A binder for this site on the DUF2442 domain-containing protein from Paracoccaceae has to satisfy three kinds of chemistry in a small space: greasy side chains, positive charges, and the backbone of a strand that runs out into the C-terminal tail. Our binder is a nanobody, numbered sequentially along its chain rather than by an antibody scheme. All structures and changes in binding here are computed, and none is measured.

Target: MARETVVYSYDHITHLGTISLIPEGQGRYKVMISDENMGSYHSPQAAVYDVANDHLGTTPWNIDLSTLGIPEDLSEWNRKVFAVVKGLRPA

Starting nanobody: QVQLVESGGGSVQAGGSLRLSCAASGSISSNDLMAWFRQAPGKGREGVAVIGGLTAYSDAVKGRFTISQDNAKNTLYLQMNSLKPEDTAMYYCAAVLDLTDYEITSDDDYYKYWGQGTQVTVSS

At the start, the nanobody's CDR3 pairs its backbone with target V84 and K86, while CDR2 pairs with target R89 and A91. Each round is compared with the reference, the best design so far. Substitutions always belong to the binder.

## Round 1: L54Q

With L54Q in CDR2, predicted binding is much weaker. The leucine rests against target V7, P23, E24 and F82, whereas the glutamine variant cannot be placed reliably. A polar amide probably suits this mostly greasy patch poorly.

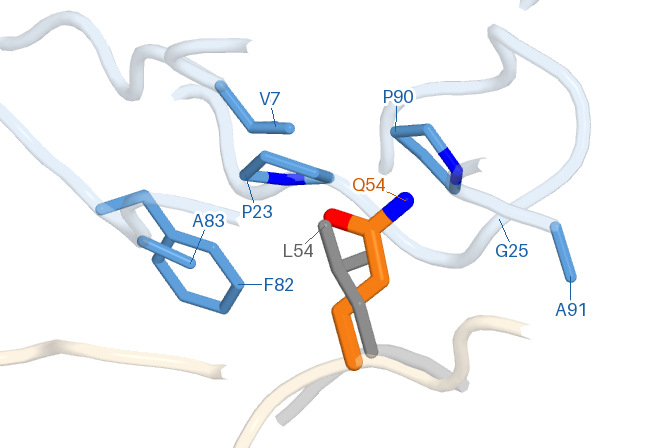
L54Q, with the old side chain gray, the new one orange, and target residues including V7, P23 and F82 blue. The close-ups each come from a single predicted structure, whose polar contacts are dashed; the text counts only contacts that most of the models share.

## Round 2: L33Q

L33Q in CDR1 leaves predicted binding about the same. Neither side chain makes lasting contact with the target, which may be why the change in polarity matters little. The starting design remains the reference.

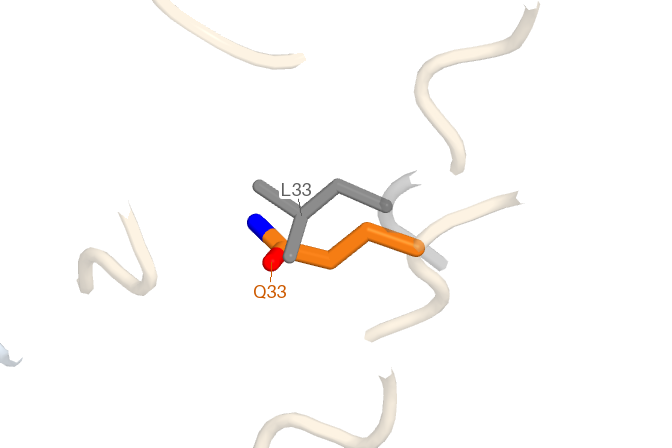
L33Q, with no target residue near enough to be drawn.

## Round 3: L54Y

L54Y makes predicted binding stronger. Tyrosine keeps leucine's contacts with target V7, P23 and F82, gives up E24, reaches G25, A83 and P90, and hydrogen-bonds to the A91 backbone. Its broad ring and polar tip seem to suit a greasy patch bordered by backbone.

Elsewhere, binder T55 settles against target A91 and binder S106 gains a hydrogen bond to the G87 backbone, while binder I104 leaves A83. Y54 joins the reference.

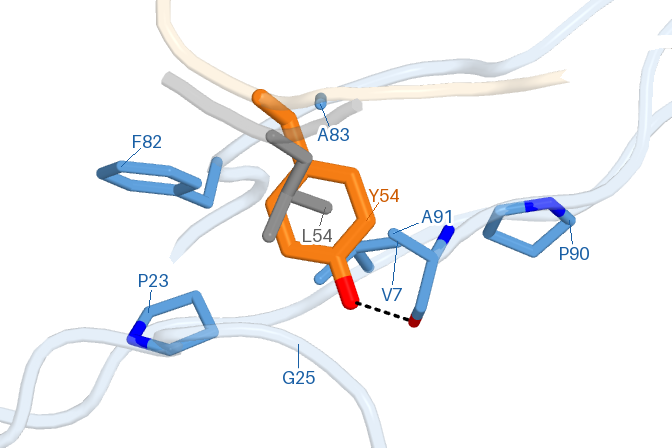
L54Y among target V7, P23, G25, F82, A83, P90 and A91.

## Round 4: S106D

For S106D in CDR3, predicted binding is weaker. Aspartate keeps the backbone pairing with target K86 and lies against G87 and L88, but serine's hydrogen bond to the G87 backbone disappears, as does binder T55's packing against A91. A likely cause is that a carboxylate cannot donate a hydrogen bond as a hydroxyl can. S106 stays.

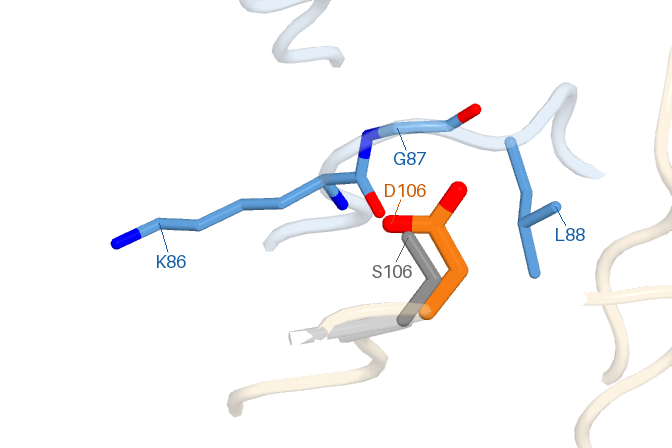
S106D beside target K86, G87 and L88.

## Round 5: E103R

Predicted binding is much weaker with E103R in CDR3. Glutamate lies along target K86 and forms a salt bridge with it; with arginine, no dependable complex emerges. Repulsion from the lysine is a plausible cause, though this round cannot separate it from loss of the salt bridge.

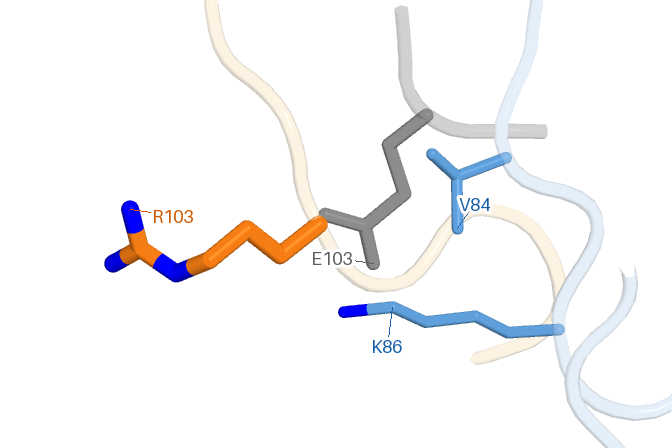
E103R laid onto the earlier design's pose, near target V84 and K86.

## Round 6: Y57R

Y57R in CDR2 gives much weaker predicted binding. Tyrosine pairs its backbone with target R89 and touches A91, but the arginine variant finds no convincing placement. A positive charge so near R89 may be unfavorable. The reference is unchanged.

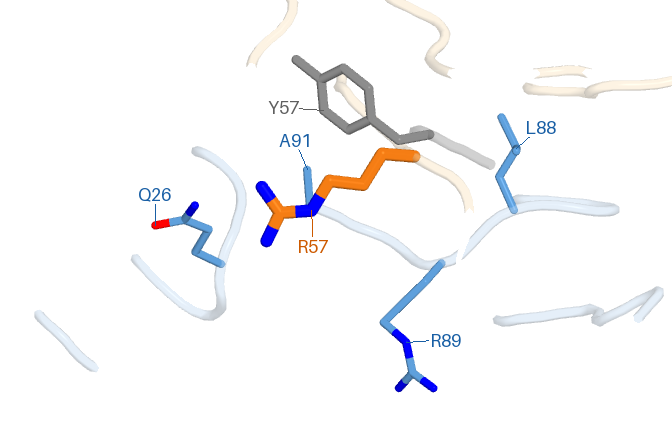
Y57R with target Q26, L88, R89 and A91.

## Round 7: Y54I

After Y54I, predicted binding is weaker. Isoleucine still meets target V7, P23 and F82, but loses G25, A83, P90 and the hydrogen bond to A91. Binder T55 also loses its packing against A91, while I104 and S106 pick up contacts with target A83 and G87. A greasy side chain apparently does only part of tyrosine's job, and Y54 stays.

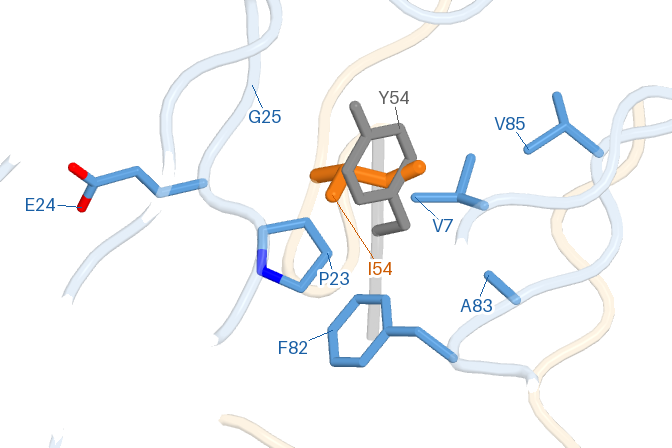
Y54I near target V7, P23, G25, F82 and A83.

## Round 8: T55V

T55V in CDR2 yields stronger predicted binding. Both residues pair their backbone with target A91 and rest against it, so the contacts do not explain the gain. Valine replaces threonine's hydroxyl with a methyl group, which may be a better neighbor for alanine. V55 is carried forward.

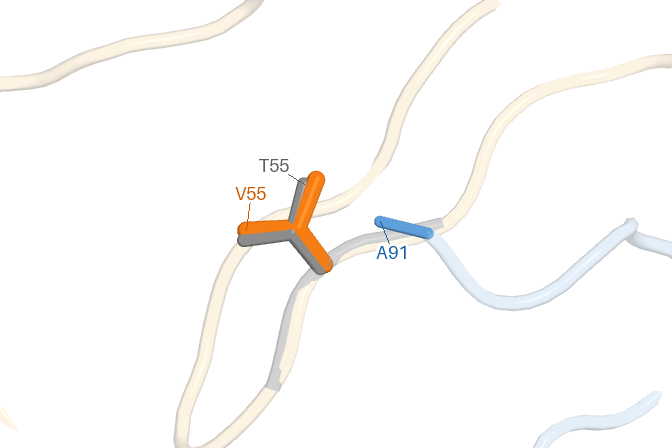
T55V next to target A91.

## Round 9: E103V

Predicted binding is essentially unchanged by E103V. Valine still touches target K86 but cannot form the salt bridge, and binder Y102 loses contact with A83. The salt bridge therefore looks dispensable, which points to arginine itself as the problem in round 5. The reference keeps E103.

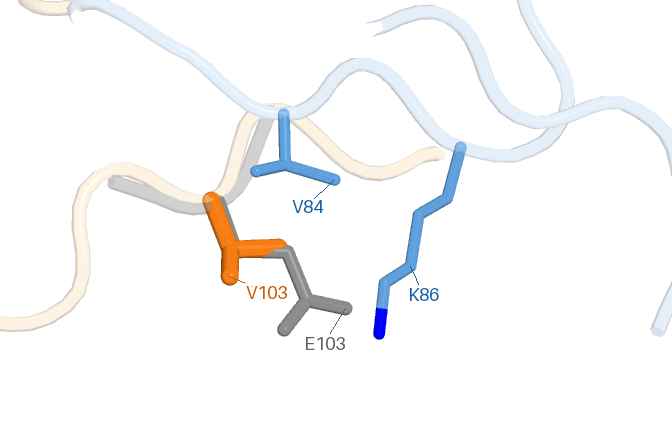
E103V beside target V84 and K86.

## Round 10: Y57R

When Y57R is made with V55 in place, predicted binding is again much weaker. Tyrosine's backbone pairing with target R89 and its contact with A91 give way to an uncertain complex. The nearby valine does not rescue the arginine, and Y57 stays.

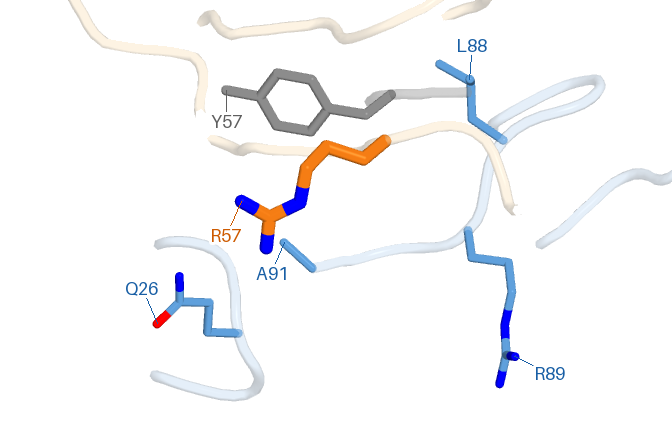
Y57R near target L88, R89, A91 and Q26.

## Round 11: V50L

With V50L in CDR2, predicted binding is much weaker. Both side chains touch target L88, and the only contact lost is binder S106's hydrogen bond to the G87 backbone. That hardly explains so large an effect; perhaps the longer leucine crowds the tail around L88. V50 is retained.

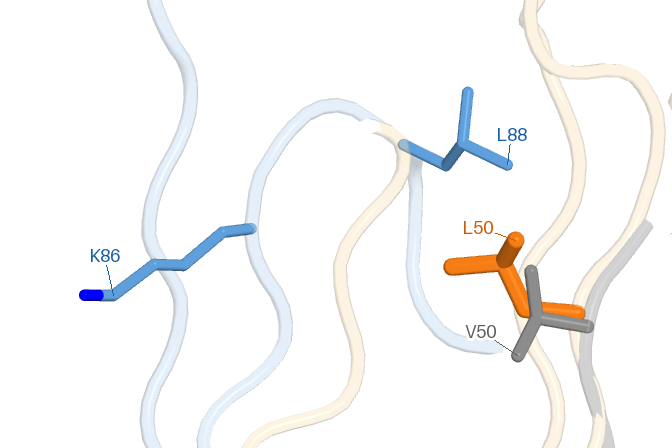
V50L with target K86 and L88.

## Round 12: Y102W and I104L

Together, Y102W and I104L in CDR3 make predicted binding stronger. Tryptophan keeps tyrosine's backbone pairing with target V84 and contact with A83, but gives up V81 and F82. Leucine, like isoleucine, pairs with V84 and K86 and leans on V85. Binder S106 gains packing against G87, while binder Y54 loses A83.

These contacts offer no clear explanation, and neither substitution can be credited alone. Both enter the reference.

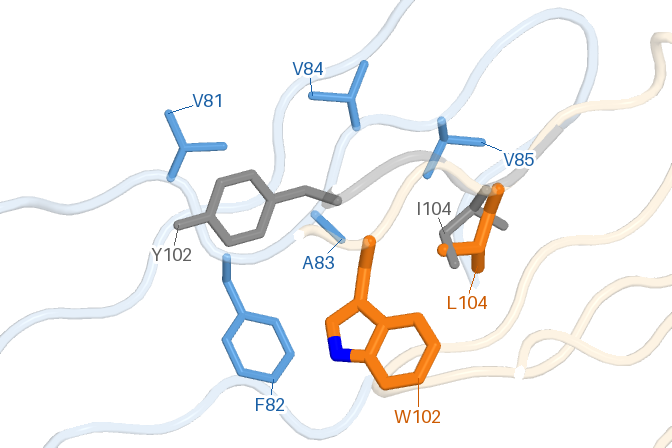
Y102W and I104L along target V81, F82, A83, V84 and V85.

## Round 13: Y54K and T105V

Combining Y54K with T105V in CDR3 gives much weaker predicted binding. In the reference, Y54 covers the patch around target V7, P23 and F82, while T105 only grazes K86 and L88. The variant has no reliable placement. A charge in that greasy patch is the likelier cause, given round 1, but the two effects are not separated. Neither substitution is kept.

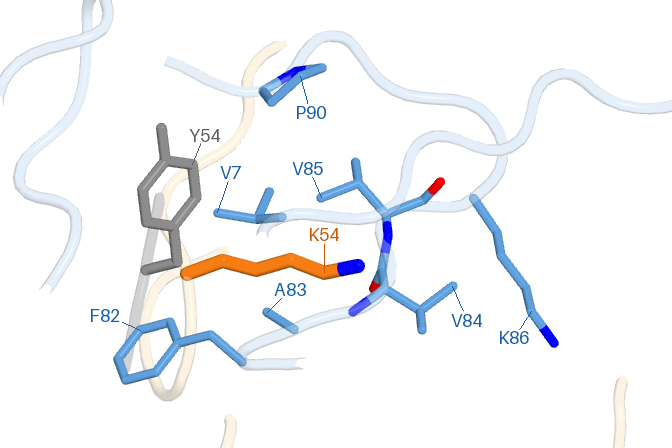
Y54K laid onto the earlier design's pose, near target V7, F82 and P90.

## Round 14: G53N

Predicted binding is stronger with G53N in CDR2. Glycine scarcely reaches target F82, whereas asparagine lies against it and hydrogen-bonds to its backbone. The small polar side chain seems to use empty space at the strand's edge. N53 joins the reference.

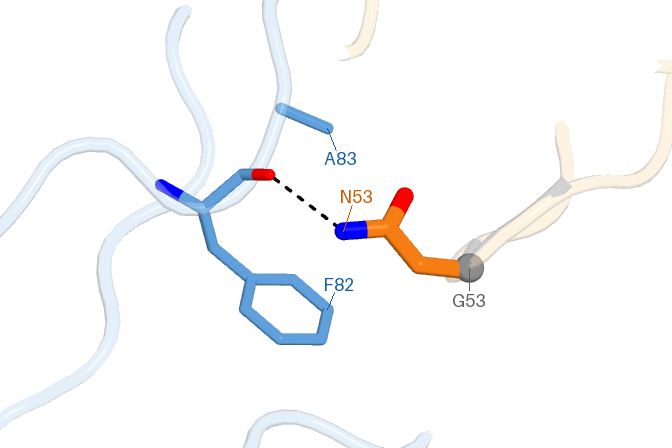
G53N beside target F82 and A83.

## Round 15: Y57M

Y57M leaves predicted binding at about the same level. Methionine preserves the backbone pairing with target R89. Binder Y54 gains contact with E24, and framework residue K62 loses its hydrogen bond to the target's P90 backbone. The ring at 57 thus appears unnecessary, although the reference keeps it.

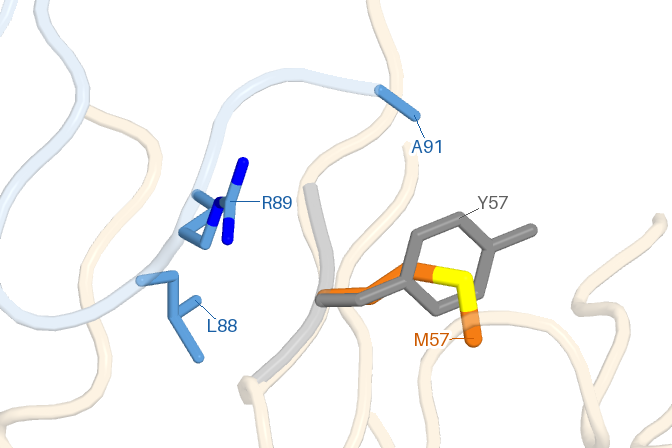
Y57M near target L88, R89 and A91.

## Round 16: A56V and Y57F

For A56V with Y57F, both in CDR2, predicted binding is much weaker. Valine adds target V85 to alanine's contact with L88, but phenylalanine loses the pairing with R89 and only brushes L88. Binder Y54 and V55 also lose their hold on A91.

Since methionine is tolerated at 57, added bulk at 56 may be displacing the tail, but neither substitution is tested alone. Both are dropped.

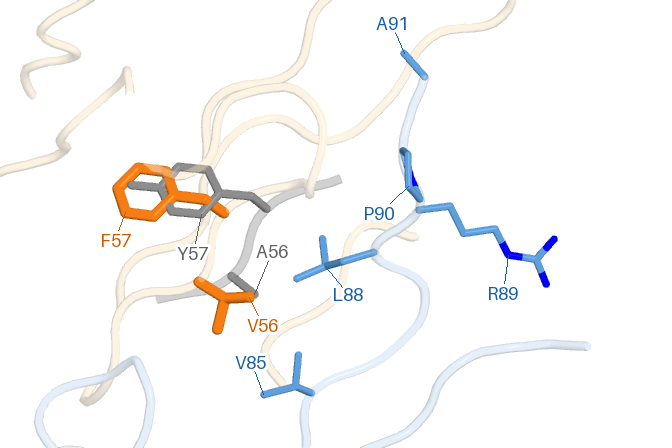
A56V and Y57F with target V85, L88, R89, P90 and A91.

## Round 17: E103F

E103F makes little difference to predicted binding. Phenylalanine rests on target V84 and K86, trading the salt bridge for nonpolar contact. As with valine, an uncharged residue seems acceptable here, and E103 remains.

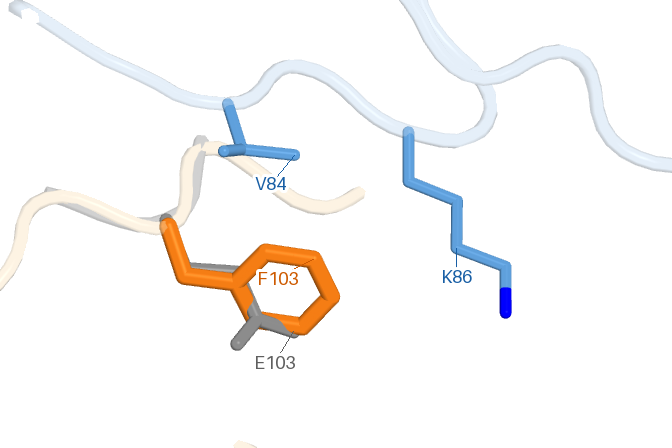
E103F against target V84 and K86.

## What the target asks for

The best design is the reference from round 14, carrying G53N, L54Y, T55V, Y102W and I104L. Its modelled interface is confident, and its predicted binding is much stronger than that of the starting nanobody.

Final nanobody: QVQLVESGGGSVQAGGSLRLSCAASGSISSNDLMAWFRQAPGKGREGVAVIGNYVAYSDAVKGRFTISQDNAKNTLYLQMNSLKPEDTAMYYCAAVLDLTDWELTSDDDYYKYWGQGTQVTVSS

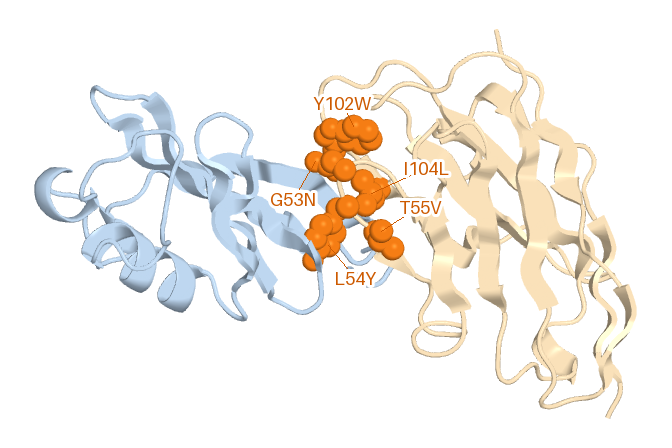
The final complex, with the target pale blue, the binder pale orange, and side chains that differ from the start as orange spheres.

The predictions favor a binder that holds the target's last strand and tail by their backbone: positions 102, 104 and 106 pair with target V84 and K86, and positions 55 and 57 with A91 and R89. Around that scaffold, they favor tyrosine at 54 to cover the greasy patch and bond to A91, asparagine at 53 for the F82 backbone, and valine at 55. W102 and L104 are favored as a pair, and serine at 106 is preferred to aspartate.

Near target L88, the safer choices are the small V50 and A56, though the evidence at 56 comes from a double substitution. Position 103 accepts glutamate, valine or phenylalanine, and 57 accepts tyrosine or methionine. The predictions argue against glutamine, and probably lysine, at 54, and against arginine at 57 or 103, where it would sit beside the target's own positive charges.